# Side-chain choices for a minibinder along a strand edge

The most distinctive residue of this site is a glutamate in a loop just past a target strand, contacted by the binder from several sides. The target is an Activator of Hsp90 ATPase homologue 1/2-like C-terminal domain-containing protein from Actinomycetes, and the binder has 80 residues. All structures and binding changes here are computed predictions, not lab measurements.

Target: MTTRHASRRGTLGVTEDGRFRVHLERRLPYTPALVWEWIADPGRLARWLPGSRIDATVGGEVRFDFGEEGTATGTVLEAVPPGADGRLTHTWVWAGVPESTVRWTVTAGDAGEGSVLTVVHSEVLREPAADFAAGWHVMLDALELIMAGDPADAAWGAMEEIAGLYPSS

Starting binder: NNKNGTISFDDEDDGDGEMDYFVNSPELLEAIEAMLEELRKIKSPKERKEARKKMKEYLKKLAEELIEEGEDVTLTVKKN

Predicted starting complex, target first:
């Protein structure tokens, strides 16, 4: 992970039981606490994903609104703000696929500088896995834009290009 | 870059225990799926351990070949 370009591309994980995972990692020049606020605070979340909501407590509701692409809903299973590692785990309910699980992790970067943000979307079927990976890639690009003070919606124009980076079935 | 890629395995892994495989290559993904299908047919823990070692050696060689061909390849194998 030596360049920003290299760190943006995610991977598809496969467990030995054949379940798929989408894994993305981003190095961010912000504190873990700030990164956490952009994910876990509903006012900030809505600025880069309009129409989205989150109650970042166990049992809280999650709603990610992707406009015409659809809506993911879920329930928070774990919400530990960064003191040590920050962790947010929630379910993912999406039309046409079985329920799956998303885990966000926010840790301090090397030498305590910046942050490492990791998203793991687990229990994904083989067929939609590449599409979910592309969606997460663009979603995290939107997060990085809004945190840098740029319009987050600019990320979505690259969806077709980004989809080409992920192996489809 | 003429060598773009990351190959990473847990250092202390001797094939004992379940592994997670993370890739960005269709060729590696296809190989992993096929080998995991065969791995799941093995009931003996001892034989599964040996099969995992062979699988990792094969995947490493395949990833190295793809990197030498100029592909931007990630292969990460982690103990679960």
């Amino acid at each position: 992970m030596t360049t920003r370009h290299a760190s943006r591309r995610g991977t598809l994980g496969v467990t030995e039981d054949g379940r798929f995972r989408v894994h993305l990692e981003r190095r961010l020049p912000y504190t873990p606490a700030l990164v956490w606020e952009w994910i876990a605070d509903p006012g900030r979340l809505a600025r880069w994903l309009p129409g989205s909501r989150i109650d970042a407590t166990v049992g809280g509701e999650v709603r990610f609104d992707f406009g015409e692409e659809g809506t993911a809903t879920g329930t928070v299973l774990e919400a530990v703000p960064p003191g040590a590692d920050g962790r947010l785990t929630h379910t993912w309910v999406w039309a046409g696929v079985p329920e799956s699980t998303v885990r966000w992790t926010v840790t301090a970067g090397d030498a305590g500088e910046g942050s490492v943000l990791t998203v793991v979307h687990s229990e994904v079927l083989r067929e939609p896995a590449a599409d979910f990976a592309a969606g997460w890639h663009v979603m995290l690009d939107a997060l990085e834009l809004i945190m840098a003070g740029d319009p987050a919606d600019a990320a979505w124009g690259a969806m077709e290009e980004i989809a080409g980076l992920y192996p489809s079935s | 870059n003429n060598k773009n890629g990351t190959i990473s395995f847990d250092d202390e892994d001797d094939g004992d225990g379940e592994m997670d495989y993370f890739v960005n290559s269709p060729e590696l993904l296809e190989a992993i799926e096929a080998m995991l299908e065969e791995l799941r047919k093995i009931k003996s823990p001892k034989e599964r351990k040996e099969a995992r070692k062979k699988m990792k050696e094969y995947l490493k060689k395949l990833a190295e070949e793809l990197i030498e061909e100029g592909e931007d390849v990630t292969l990460t194998v982690k103990k679960n």

That glutamate is target Glu16. On the strand leading to it, target Val14 and Leu12 form backbone hydrogen bonds with binder Tyr21 and Val23. The binder's first helix lies across target Val14, Phe20, Arg126 and Pro167. Each binder mutant is built on and compared with the reference, meaning the best design so far.

## The Glu16 loop and the rim of the site

L36F replaces a first-helix leucine that rests against target Val14 and Glu16. This mutation is expected to strengthen the complex, and it joins the reference. Phe36 keeps those neighbours and adds target Thr15, although binder Met19 loses its backbone hydrogen bond to Glu16. The broader ring probably covers the strand's end more fully.

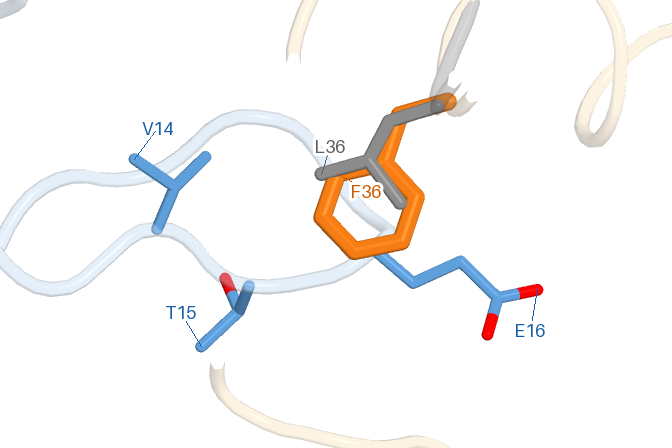
L36F beside target Val14, Thr15 and Glu16, with the old side chain gray, the new one orange and target residues blue. Here and below, any dashes link polar atoms that lie close in one sampled model; some don't hold up in repeat predictions, and the text doesn't count them.

N80D changes the binder's C-terminal asparagine, which grazes target Thr15 and Arg21. Once it is made, the predicted interaction is about the same, so the reference stands. Asp80 forms a salt bridge with Arg21, but an ion pair at a presumably mobile chain end may be worth little.

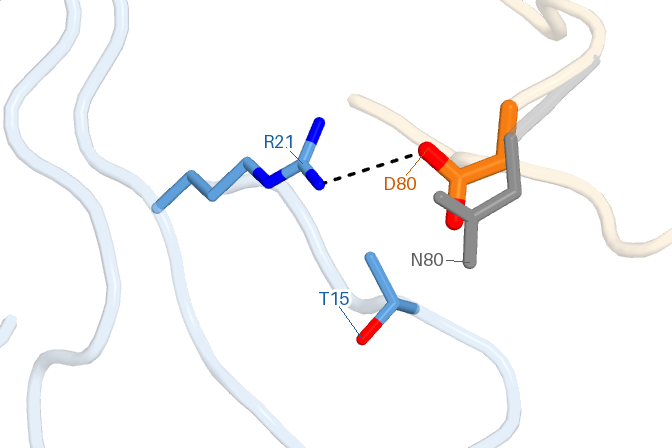
N80D with target Thr15 and Arg21.

F36K puts lysine in place of the ring covering target Val14, Thr15 and Glu16. Per the model, binding moves sharply downward, and Phe36 stays. The mutant cannot be placed reliably on the target, so its contacts are unknown. Burying a charge here plausibly costs more than any attraction to Glu16 repays.

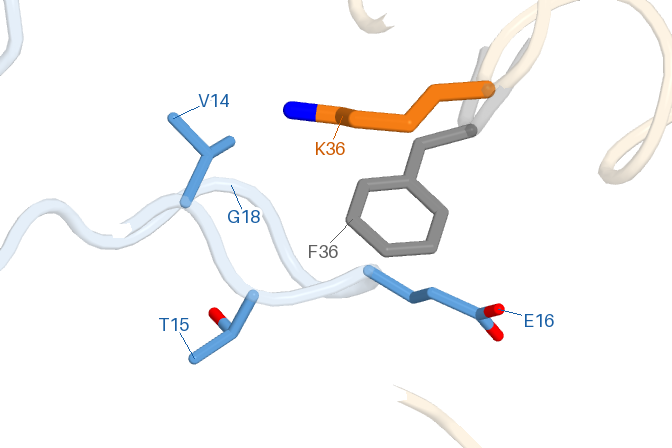
F36K with target Val14, Thr15, Glu16 and Gly18.

E30S shortens a first-helix glutamate that only brushes target Ser169. Grafting it onto the reference leaves the modelled grip about unchanged, and it is not kept. Ser30 has no lasting contact, which suggests the original one contributes little.

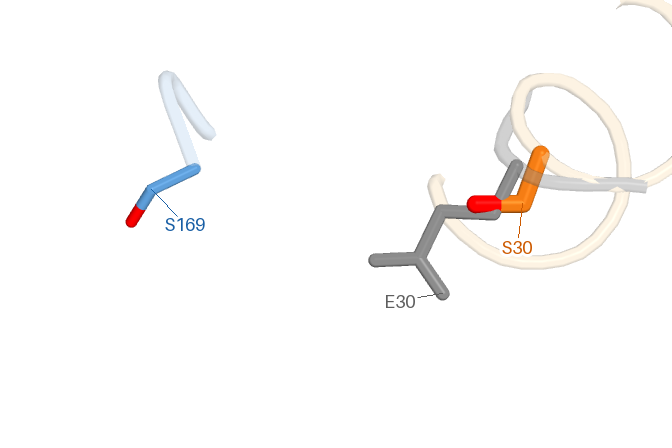
E30S with target Ser169.

## The paired strand and the Phe20 patch

F22T removes a binder strand ring that lies over target Gly13, Arg21 and His23. The complex is expected to weaken, so Phe22 stays. Thr22 touches target Thr11 instead, while binder Ile32 and Glu33 lose their packing against target Val14 and Phe20, respectively. Glycine leaves open space above a strand, which a ring probably fills better than threonine.

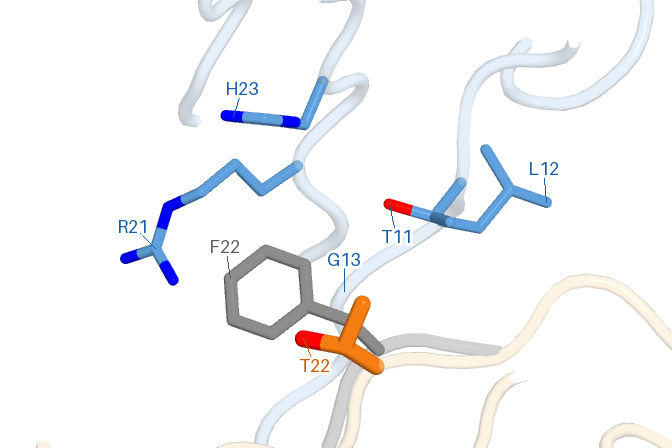
F22T with target Thr11, Gly13, Arg21 and His23.

E18P+P26A+E33L alters binder Glu18, which sits against the like-charged target Glu16; Pro26, which touches target Pro167; and Glu33, which contacts target Phe20 and forms a salt bridge with target Arg126. Once these are made, the predicted interaction is strengthened, and all three carry forward.

The new residues keep the same packing partners. Binder Glu30 takes over the Arg126 bridge, while binder Ile32 loses target Val14. Relief of repulsion near Glu16 is a plausible cause, but no single mutation can be credited.

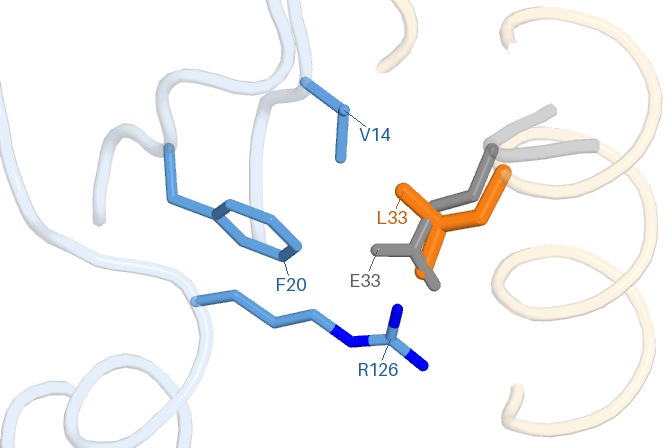
E33L with target Val14, Phe20 and Arg126.

N4R+L29K changes binder Asn4, which has no stable contact, and Leu29, which nestles against target Phe20 and Pro167. Computed binding falls steeply, and the pair is dropped. Arg4 skims target Thr3 and Ser7, Lys29 keeps Phe20 but loses Pro167, and binder Ile32 regains target Val14. A charge in this nonpolar patch is the likelier culprit, though it is not tested alone.

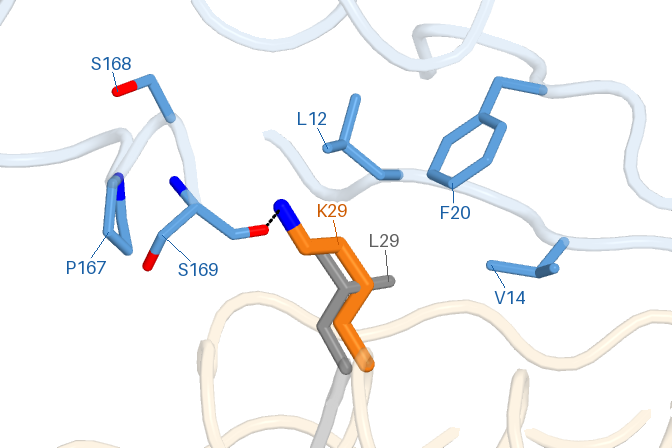
L29K with target Leu12, Val14, Phe20 and Pro167.

V23L enlarges the binder valine whose backbone pairs with target Leu12. Adding it loosens the predicted grip, so Val23 stays. The backbone hydrogen bond survives, but binder Glu30 loses its bridge to target Arg126. Valine's beta branching may suit the strand better, although the local contacts do not explain the drop.

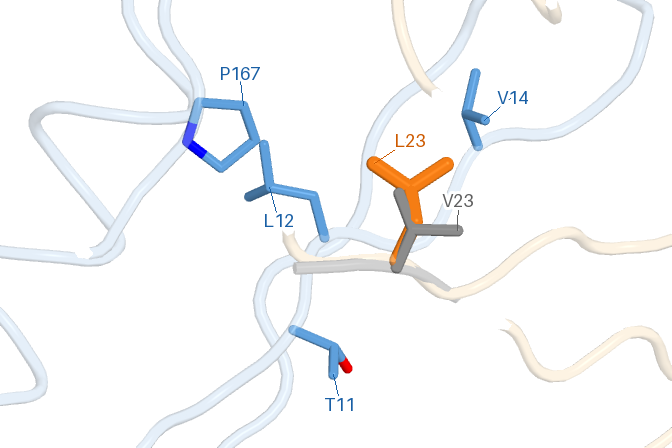
V23L with target Thr11, Leu12, Val14 and Pro167.

S25D adds a charge at a binder loop serine in glancing contact with target Pro167. It is expected to leave the complex much as it is, and is not adopted. Asp25 is equally peripheral, probably too far out to matter.

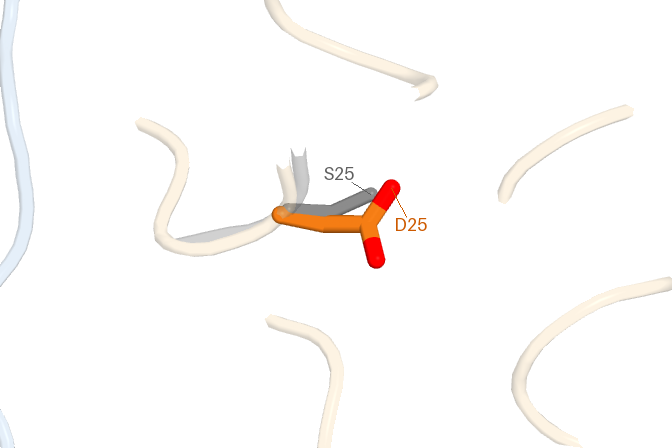
S25D, with no target residue close enough to be drawn.

## The helices and the flanking loops

L33Y+R52V replaces binder Leu33, which lies against target Phe20 and Arg126, and Arg52, a second-helix salt-bridge partner of target Glu16. With both made, the modelled interaction is severely undermined, and neither is kept. Tyr33 has the same neighbours as leucine. Val52 loses touch with the target, and binder Arg48 bridges to Glu16 instead. Crowding by tyrosine or valine's poor fit to a helix could be responsible.

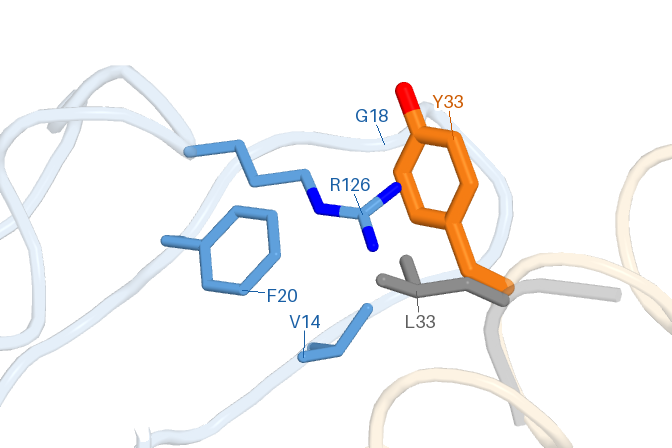
L33Y with target Val14, Gly18, Phe20 and Arg126.

N4Y+Y21W+R52Q changes the binder's unengaged Asn4, its Tyr21, backbone-paired with target Val14, and again the Arg52 that reaches target Glu16. Per the model, binding moves downward, so the reference holds. Tyr4 finds no steady partner, Trp21 keeps the backbone bond, and Gln52 only grazes Glu16 as binder Arg48 supplies a salt bridge. Tryptophan's bulk may be unwelcome, but the contacts single out no cause.

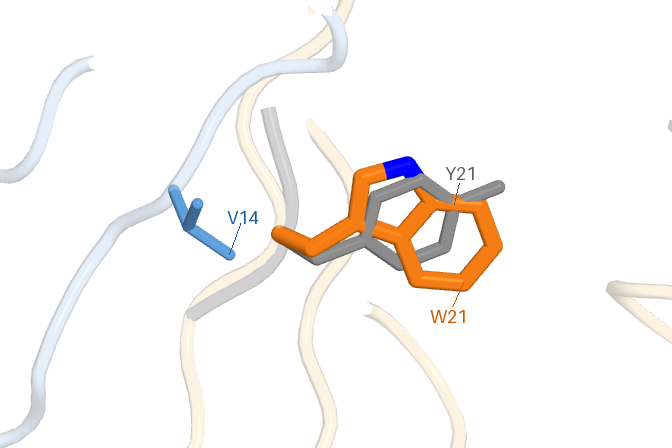
Y21W with target Val14.

N24D replaces a binder loop asparagine that leans on target Arg9 and shares a backbone hydrogen bond with it. Grafting it in loosens the computed grip, and Asn24 stays. Asp24 still lies against Arg9 but trades the hydrogen bond for a salt bridge, which may not repay the cost of stripping water from the carboxylate.

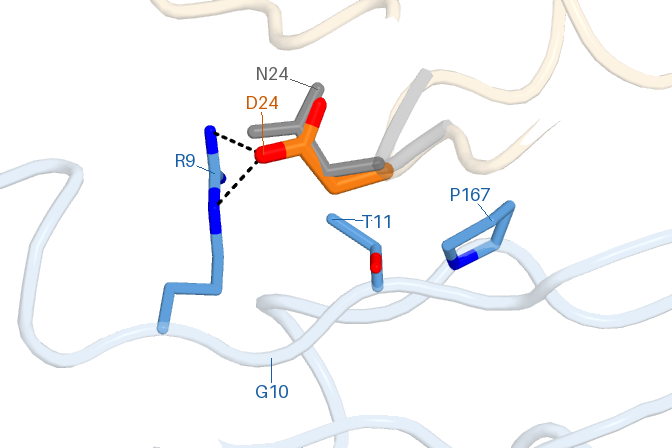
N24D with target Arg9, Gly10, Thr11 and Pro167.

R52H changes only the binder arginine that packs and pairs with target Glu16. The complex is expected to be about as strong, and the reference keeps Arg52. His52 makes no lasting contact, and binder Arg48 again bridges to Glu16, apparently compensating. This hints that losing the Arg52 bridge does not by itself explain the drops in the mutants carrying Val52 or Gln52.

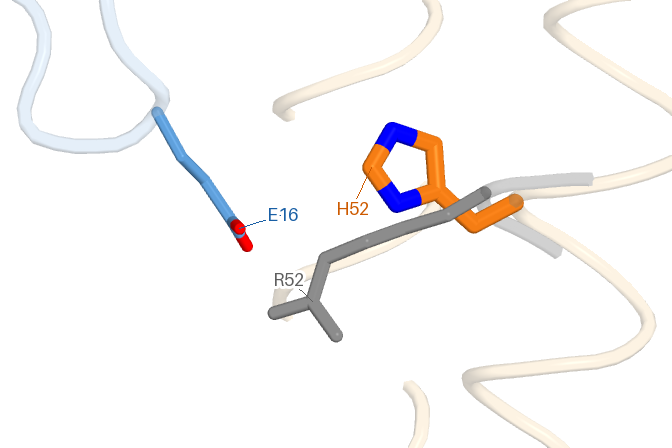
R52H with target Glu16.

L39A trims a first-helix leucine resting on target Glu16. Once it is made, the predicted interaction is undermined, so Leu39 stays. Ala39 no longer reaches the target, suggesting that nonpolar packing matters even around a charged residue.

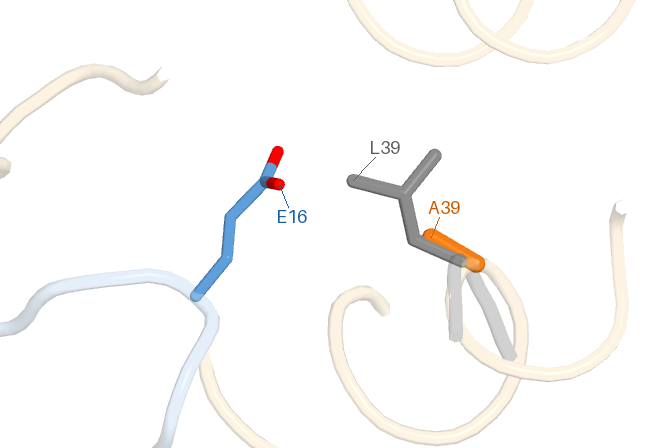
L39A with target Glu16.

## Where strand and helix meet the target

D20T+L33E replaces binder Asp20, which touches target Thr15 and forms a salt bridge with target Arg21, and returns binder Leu33, beside target Phe20 and Arg126, to glutamate. Modelled binding moves upward, and this mutant becomes the reference.

Thr20 sits against target Gly13 and Thr15, and Glu33 retakes the Arg126 bridge from binder Glu30. Binder Ile32 regains target Val14, binder Arg48 pairs with target Glu16, and binder Asn24 loses its hydrogen bond to target Arg9. Threonine's preference for strands and the relocated bridge may both help, but their effects are not separated.

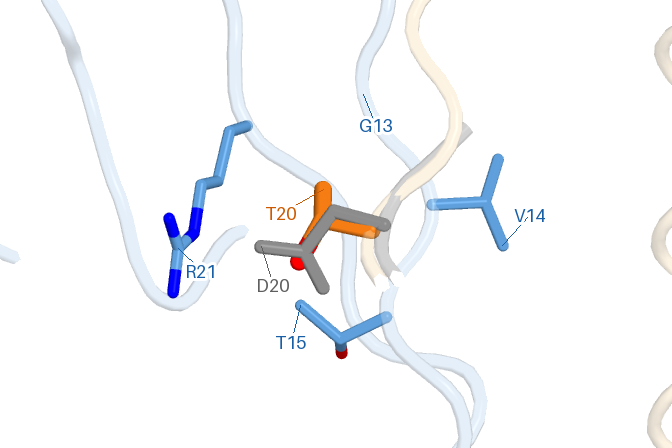
D20T with target Gly13, Val14, Thr15 and Arg21.

L29F+F36Y enlarges binder Leu29, on target Phe20 and Pro167, and adds a hydroxyl to binder Phe36, on target Val14, Thr15 and Glu16. Grafting the pair onto the reference greatly loosens its predicted grip, so both are discarded. Phe29 leaves Pro167 and contacts target Leu12, Val14, Phe20 and Arg126. Tyr36 keeps its neighbours, while binder Arg48 loses its Glu16 bridge. Overpacking or a buried hydroxyl could explain the loss.

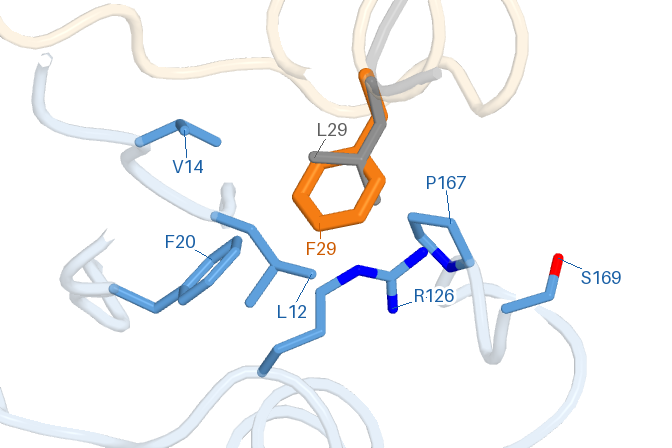
L29F with target Leu12, Val14, Phe20, Arg126 and Pro167.

## The whole interface

The top-ranked design carries E18P+D20T+P26A+L36F and is predicted to bind far better than the start, with a confidently modelled interface.

Final binder: NNKNGTISFDDEDDGDGPMTYFVNSAELLEAIEAMFEELRKIKSPKERKEARKKMKEYLKKLAEELIEEGEDVTLTVKKN

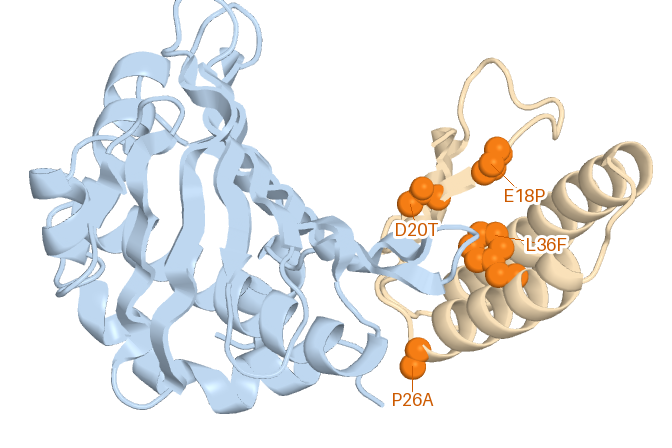
The final complex, with the target pale blue, the binder pale orange and side chains that differ from the start as orange spheres.

The predictions favor a binder strand that pairs with target Val14 and Leu12 through Tyr21 and Val23, with valine preferred to leucine and an aromatic Phe22 over target Gly13. On the binder helix they favor closely fitted nonpolar side chains: Leu29 at target Phe20 and Pro167, Phe36 over the strand's end, and Leu39 against target Glu16.

Around Glu16, the favored design offers salt bridges from Arg48 and Arg52, the latter apparently replaceable, and a hydrogen bond from Arg40 to the target backbone. Binder Pro18, Thr20, Ala26 and Glu33 are supported only in combinations.

The predictions argue against lysine at binder position 36, small side chains at 22 or 39, and aspartate at 24. Less certainly, they disfavor charge or extra bulk at 29 and tyrosine at 33 or 36. Adding a salt bridge at the rim brings no predicted gain by itself, so preserving the central packing comes first.